Varying an antibody Fv against a Paenibacillus mRNA interferase

The target was an mRNA interferase from Paenibacillus: MSLVMERRGAEAKTIKRMEVWEVDLPAGDGSVQGGHRPCVVISNDMGNKYSPVVIVVPLTSSKLKKRMPTHVFVDANECGVFNDSTALCEQVLTVKKERLQYKIFEMPKNYIGKIRNAINISLSL

The starting Fv, with its heavy chain (HC) and light chain (LC) each numbered sequentially, was: VH: QITLKESGPTLVKPTQTLTLTCTFSGFSLSNPDFRASWIRQPPGKALEWLATIGSNDGKQNNPSLKSRLTVTKDTSKNQVVLTMTNMDPVDTATYYCARSNKYGSFGYWGQGTLVTVSS VL: DIQMTQSPSSLSTSVGDRVTITCRASQGVDDHLAWYQQKPGKAPKLLIYEASNLESGVASRFSGSGSGTDFTFTISSLQPEDVATYFCQQSGHSPITFGQGTKLEIK

Predicted starting complex, target first:
Amino acid sequence: MSLVMERRGAEAKTIKRMEVWEVDLPAGDGSVQGGHRPCVVISNDMGNKYSPVVIVVPLTSSKLKKRMPTHVFVDANECGVFNDSTALCEQVLTVKKERLQYKIFEMPKNYIGKIRNAINISLSL
Amino acid sequence: QITLKESGPTLVKPTQTLTLTCTFSGFSLSNPDFRASWIRQPPGKALEWLATIGSNDGKQNNPSLKSRLTVTKDTSKNQVVLTMTNMDPVDTATYYCARSNKYGSFGYWGQGTLVTVSS
Amino acid sequence: DIQMTQSPSSLSTSVGDRVTITCRASQGVDDHLAWYQQKPGKAPKLLIYEASNLESGVASRFSGSGSGTDFTFTISSLQPEDVATYFCQQSGHSPITFGQGTKLEIK
Repeated sequence: MSLVMERRGAEAKTIKRMEVWEVDLPAGDGSVQGGHRPCVVISNDMGNKYSPVVIVVPLTSSKLKKRMPTHVFVDANECGVFNDSTALCEQVLTVKKERLQYKIFEMPKNYIGKIRNAINISLSL
Repeated sequence: QITLKESGPTLVKPTQTLTLTCTFSGFSLSNPDFRASWIRQPPGKALEWLATIGSNDGKQNNPSLKSRLTVTKDTSKNQVVLTMTNMDPVDTATYYCARSNKYGSFGYWGQGTLVTVSS
Repeated sequence: DIQMTQSPSSLSTSVGDRVTITCRASQGVDDHLAWYQQKPGKAPKLLIYEASNLESGVASRFSGSGSGTDFTFTISSLQPEDVATYFCQQSGHSPITFGQGTKLEIK
């Protein structure tokens, strides 16, 4: 009871599926650093509302050595962002909500099916 | 052949809302490769990115200015509009509209318009 | 926000000299780094994108190098028309940020 109330009070920000947030990775992971990566929220909105964690997939603007069927191209012009990016749907992550720093943008609706398909491939669903 | 031109007031009083318009020539806002950004430069200081709008109405605002900024587009007029609320003397700057490539570099700039905020 | 620190802040040198300006990002930005030239009363002009790629129509005496956090901009042989302020800009992280500029003058 009190644990649930404390978590809700500490997590005032609203997080929705298909939003891309800047995520601060744990300090031990930050050797090259920046520590910050854009990630798209793939968890459902009931979980996003009530759970202390969300499930995300990272985006990268770096050139990829090998293209995989679990990669979703993110068009910079379409999304109004600076770099063409790739959502790496084979790299599903669970993160605490407090690690989400700020919302960068929301992916257009036409990406829902693309992300779902890539996750299904990753997980053999 | 692509040109961008900023238009709007050059003098604004504190607390007022600034509205700037960027008109594109030689490039249609209905183009799927469209995107536009607003960037400002206070006198003698570094450039500061304000906002970007894309072809599918994807939008980003600088988080330091977040709720003060609204960026919209009017495809029929080939225009992008920036609205910035609660202006303050520190917002005095030259305001540019610009178009970036997919690497986040700005190859096309308007001439800029100096906006002075004073009583 | 990623801070971009340029060095030097100003530079005075002779026509024909090699000019080097450095830019350091407070965090890694891969190769998402651009260089601009700005003359008084004018909009910036893009010279270099993605750290080392020359923008179309820009003279070949301009070049860029580096990755991660440390970047270098070079004018191989300074010309009179190169008097300007030069800025770096990162786009690896949102928000994009610009360096404070390096003012280049001729002796």

All structures and binding outcomes here were computed, not measured.

The first trial put asparagine in place of HC Gly54, in CDR-H2. Predicted affinity fell far below that of the starting design, which remained the parent, meaning the best design so far. Glycine had only grazed target Asn77 and Gly80, and the variant could not be placed reliably, so its contacts offered no explanation.

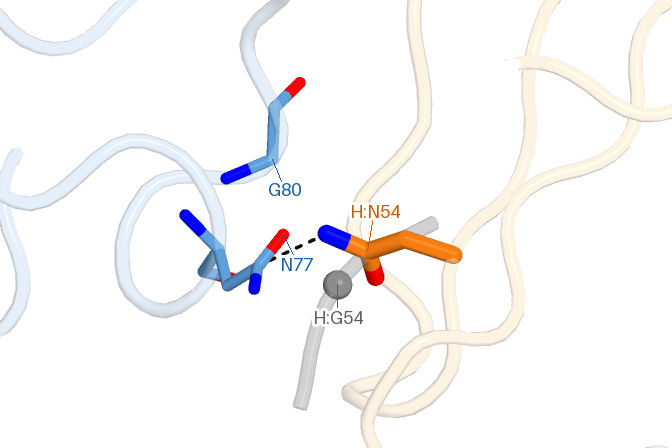
Asparagine in place of HC Gly54 near target Asn77 and Gly80, with the old residue gray, the new one orange and the target blue. Only one of the repeated predictions is pictured each time, with dashes for its possible hydrogen bonds; the text follows the consensus of the predictions, so the two can differ.

According to the prediction, valine in place of LC Ile96, in CDR-L3, left the binder about as good at holding the target. Both side chains lay against target Phe82, and HC Phe106 now met that ring too, perhaps offsetting the lost carbon. The parent was kept.

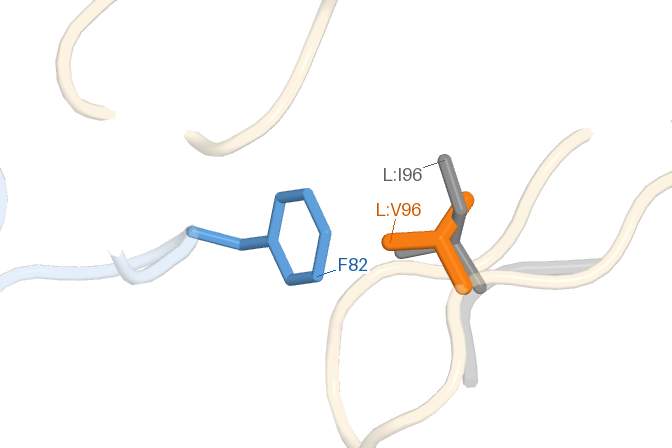
Valine in place of LC Ile96, beside target Phe82.

Valine in place of HC Arg35, leucine in place of HC Gly58 and isoleucine in place of HC Lys102 were together, in short, predicted to be far worse. Arg35 had hydrogen-bonded to the backbone of target Ala76 and Val81, Gly58 had skimmed target Glu78 to Gly80, and Lys102 had formed salt bridges with target Asp75 and Asp84. No dependable complex emerged, and no single swap could be blamed.

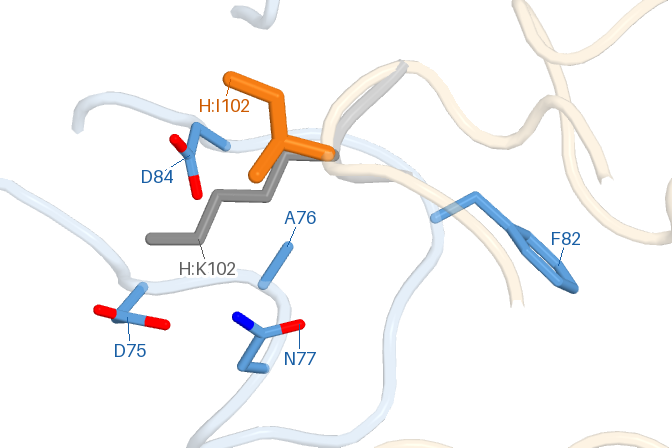
Isoleucine in place of HC Lys102, laid onto the parent's pose near target Asp75, Asn77 and Asp84.

Isoleucine in place of HC Gly54: predicted binding was about level with the parent, which stayed. The new side chain rested against target Glu78 and Cys79, but nearby contacts disappeared, including the backbone bond from HC Ser55 to target Asn77. Since isoleucine was tolerated, size alone probably did not explain the asparagine result.

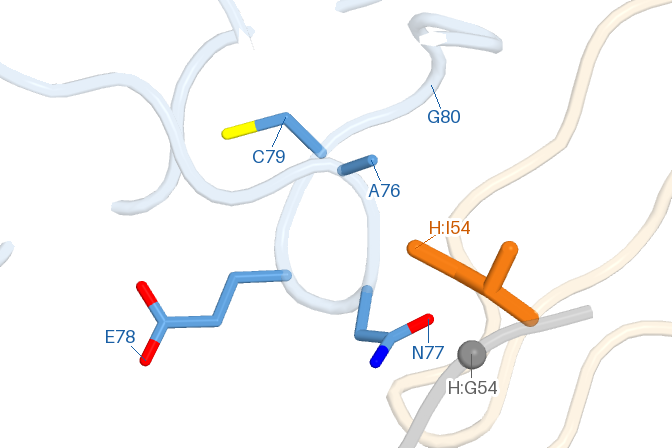
Isoleucine in place of HC Gly54, alongside target Ala76 to Gly80.

The next trial put arginine in place of LC Ser91, in CDR-L3. Predicted affinity rose, and this became the parent. Serine had bonded to target Asn83 through its own backbone. Arginine kept that bond, while its side chain lay against target Phe82 and hydrogen-bonded to Asn83 and the Phe82 backbone. A longer side chain offering both packing surface and hydrogen-bond donors seemed to suit this spot. HC Gly58 and Lys59 also gained backbone bonds with target Glu78 and Cys79, although HC Lys102 lost its salt bridge to target Asp75.

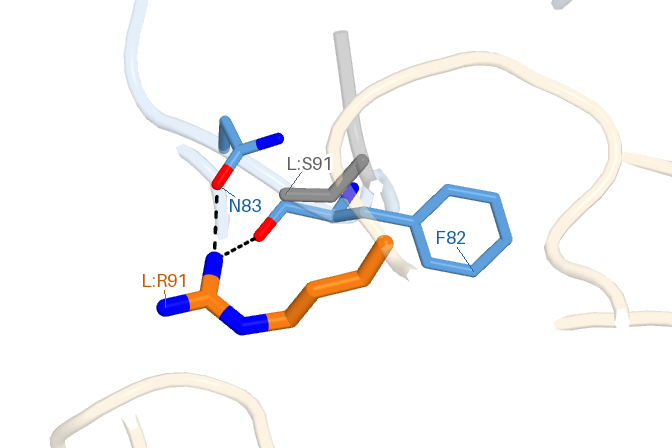
Arginine in place of LC Ser91, with target Phe82 and Asn83.

According to the prediction, glutamine in place of HC Arg35, in CDR-H1, made the binder worse at holding the target. Glutamine still hydrogen-bonded to target Asn77 and the nearby backbone, but lacked arginine's packing against target Ala76, Asn77 and Gly80. Hydrogen bonds alone apparently could not replace the longer side chain.

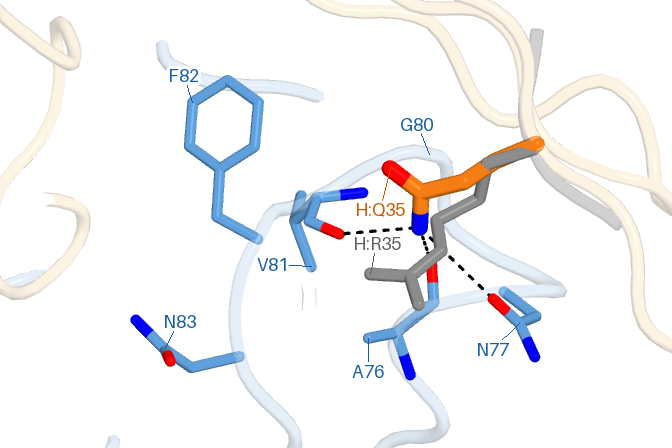
Glutamine in place of HC Arg35, with target Ala76, Asn77 and Gly80 to Asn83.

In a word, the prediction for valine in place of HC Ser100, in CDR-H3, was better. Serine had made no lasting contact, whereas valine reached target Phe82. Extra nonpolar surface around the ring plausibly outweighed the hydrogen bonds to the target backbone that HC Arg35 and Gln60 gave up. The swap was carried forward.

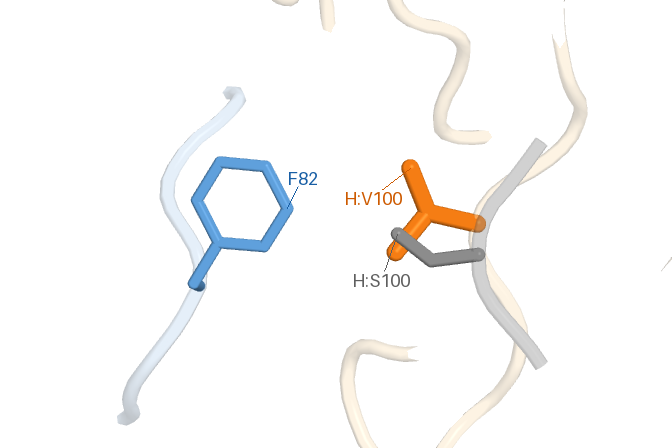
Valine in place of HC Ser100, beside target Phe82.

Lysine in place of HC Asn56, histidine in place of LC Arg91 and serine in place of LC Gly92: predicted binding went up, and all three entered the parent. In CDR-H2, lysine kept the backbone bond to target Glu78 and the packing against Glu78 and Pro108, but lost a hydrogen bond to target Asn110. Histidine retained arginine's contacts except the bond to the target Phe82 backbone. Serine, like glycine, only brushed target Asn83. The contacts did not explain the gain, and no swap could be credited alone.

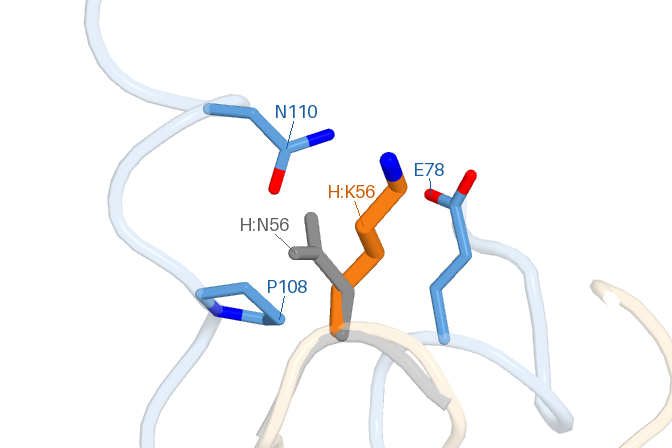
Lysine in place of HC Asn56, with target Glu78, Pro108 and Asn110.

Next came aspartate in place of HC Ser37, in CDR-H1. Relative to the parent, predicted affinity dropped sharply. Serine had just reached target Phe82, while aspartate made no stable contact, and HC Arg35 lost its hydrogen bond to target Asn77 and its packing against Ala76. A negative charge may have been costly so near the nonpolar residues around Phe82.

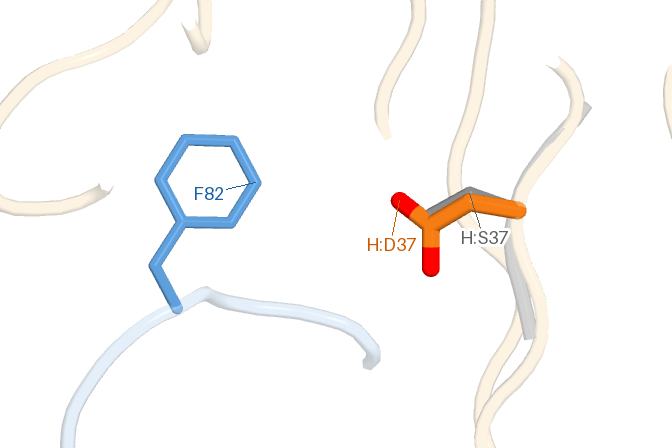
Aspartate in place of HC Ser37, near target Phe82.

As modelled, leucine in place of HC Thr52, in CDR-H2, weakened the binder's hold. Threonine had touched target Gly80, and leucine extended this to Val81 and Phe82. Although some hydrogen bonds appeared elsewhere, HC Lys56 and Gly58 lost their backbone bonds to target Glu78, suggesting that the added bulk disturbed the loop's fit.

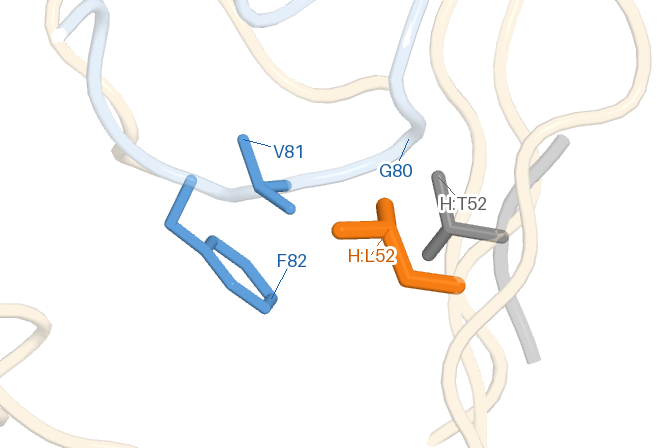
Leucine in place of HC Thr52, with target Gly80, Val81 and Phe82.

The one-word prediction for phenylalanine in place of LC His32, in CDR-L1, was neutral. Either ring made only glancing contact with target Asn83, so there seemed little to gain or lose. Histidine stayed.

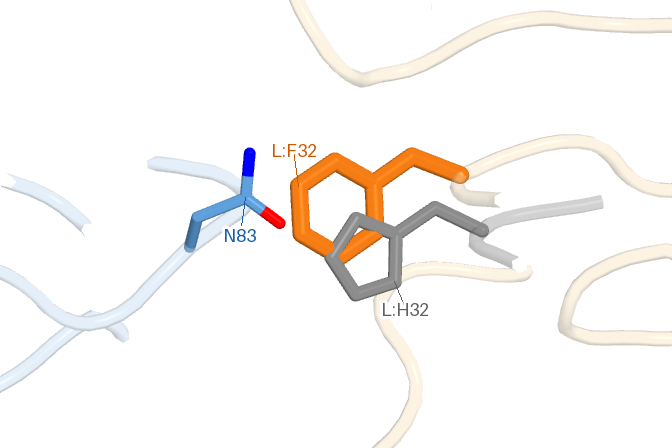
Phenylalanine in place of LC His32, near target Asn83.

Lysine in place of HC Ser55, in CDR-H2: predicted binding was down against the parent. Both residues made the same backbone-to-backbone bond with target Asn77, leaving the decline unexplained.

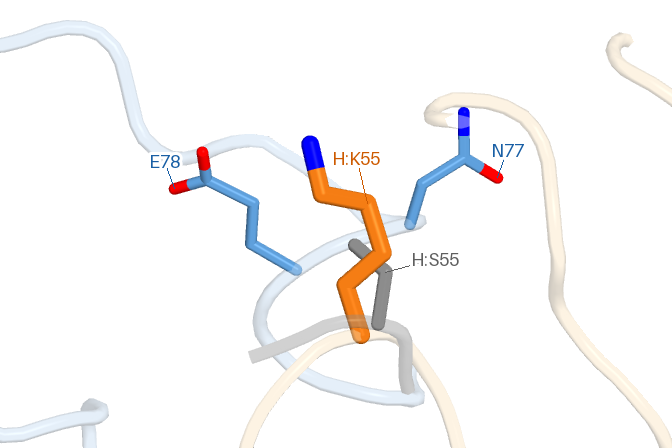
Lysine in place of HC Ser55, with target Asn77 and Glu78.

Another trial put isoleucine in place of HC Val100. Predicted affinity was essentially unchanged, and valine stayed. Both sat against target Phe82, so either branched nonpolar side chain appeared to serve.

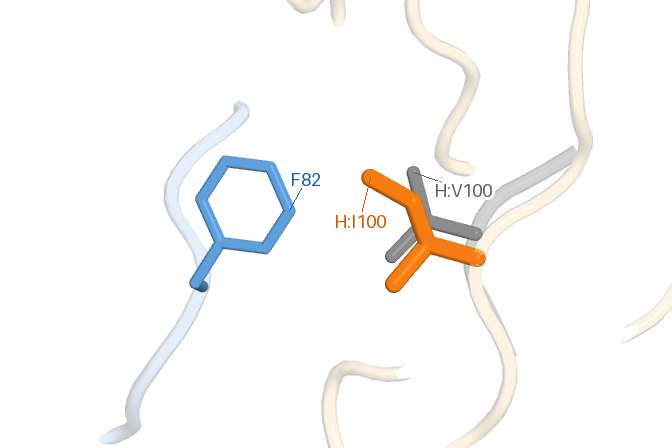
Isoleucine in place of HC Val100, beside target Phe82.

According to the prediction, tyrosine in place of HC Thr52, alanine in place of HC Gly54 and leucine in place of HC Asp57 together loosened the binder's hold. Tyrosine traded contact with target Gly80 for Phe82 and a bond to the Ala76 backbone. Where the old residues had scarcely touched the target, alanine met Asn77, and leucine met Glu78 and Pro108 and paired with the Asn77 backbone. However, the binder shifted, and HC Arg35 lost its grip on target Ala76 and Asn77, which may have outweighed these additions.

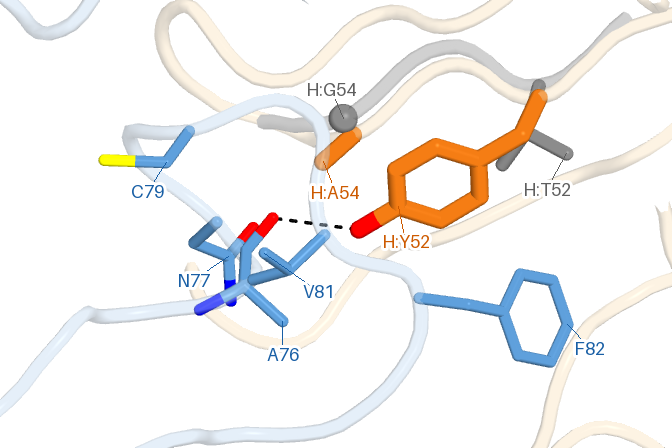
Tyrosine in place of HC Thr52 and alanine in place of HC Gly54 near target Ala76, Asn77 and Phe82, with the parent laid onto the new pose.

Arginine was then tried in place of HC Gly58, in CDR-H2. Predicted affinity was greatly lowered. Glycine had paired with the backbone of target Glu78, and the variant found no convincing placement. So close an approach may have left little room for a long side chain.

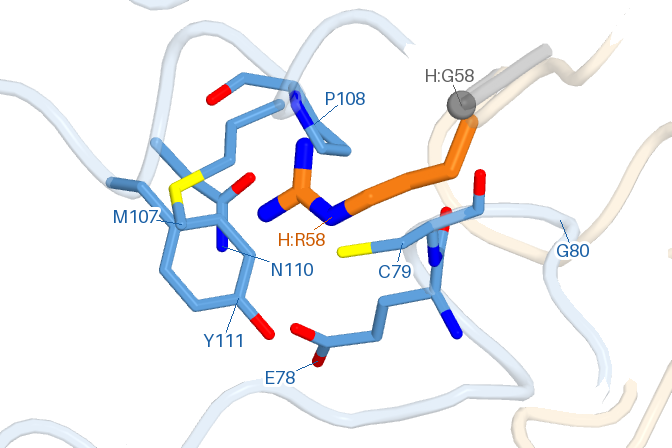
Arginine in place of HC Gly58, laid onto the parent's pose near target Glu78 to Gly80, Pro108 and Tyr111.

Aspartate in place of HC Gly54, histidine in place of HC Lys59 and tryptophan in place of LC His91: predicted binding was far down. Gly54 had lain near target Glu78, Lys59 had paired with the target Cys79 backbone, and His91 had engaged target Phe82 and Asn83. Charge repulsion or crowding was conceivable, but without a trustworthy structure or separate trials, the cause stayed open.

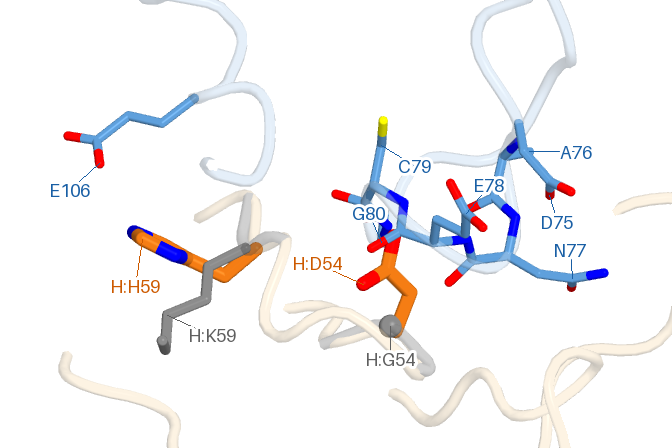
Histidine in place of HC Lys59 and aspartate in place of HC Gly54, laid onto the parent's pose near target Asp75 to Gly80 and Glu106.

The best design came from the eighth trial and was predicted to bind far better than the start. It carried HC Lys56, HC Val100, LC His91 and LC Ser92, and its interface was modelled with moderate confidence.

Its sequence was: VH: QITLKESGPTLVKPTQTLTLTCTFSGFSLSNPDFRASWIRQPPGKALEWLATIGSKDGKQNNPSLKSRLTVTKDTSKNQVVLTMTNMDPVDTATYYCARVNKYGSFGYWGQGTLVTVSS VL: DIQMTQSPSSLSTSVGDRVTITCRASQGVDDHLAWYQQKPGKAPKLLIYEASNLESGVASRFSGSGSGTDFTFTISSLQPEDVATYFCQQHSHSPITFGQGTKLEIK

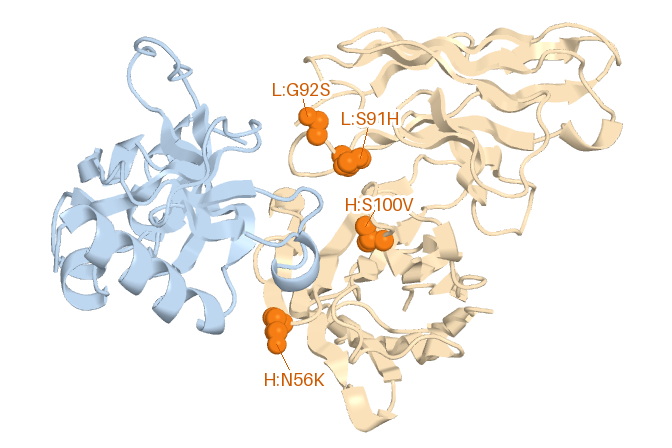
The final complex, with the target pale blue, the binder pale orange and side chains that differ from the start as orange spheres.

The predictions favored surrounding target Phe82 with nonpolar side chains: HC Trp49, Val100 and Phe106, and LC Ile96. At LC position 91 they favored histidine or arginine, each able to lie against that ring while hydrogen-bonding to target Asn83. Along target Ala76 to Val81, they favored the long arginine at HC position 35 and a CDR-H2 whose backbone paired with the target's through HC Ser55, Lys56, Gly58 and Lys59. Beside these, HC Gln60 rested against target Val81, Ile104 and Phe105.

The changes to avoid, by the same predictions, were bulky residues at HC positions 52 and 58, asparagine at HC 54, lysine at HC 55, aspartate at HC 37 and shortening HC Arg35. Added contacts brought no predicted benefit when they came at the cost of CDR-H2's backbone pairing or HC Arg35's hold on target Asn77.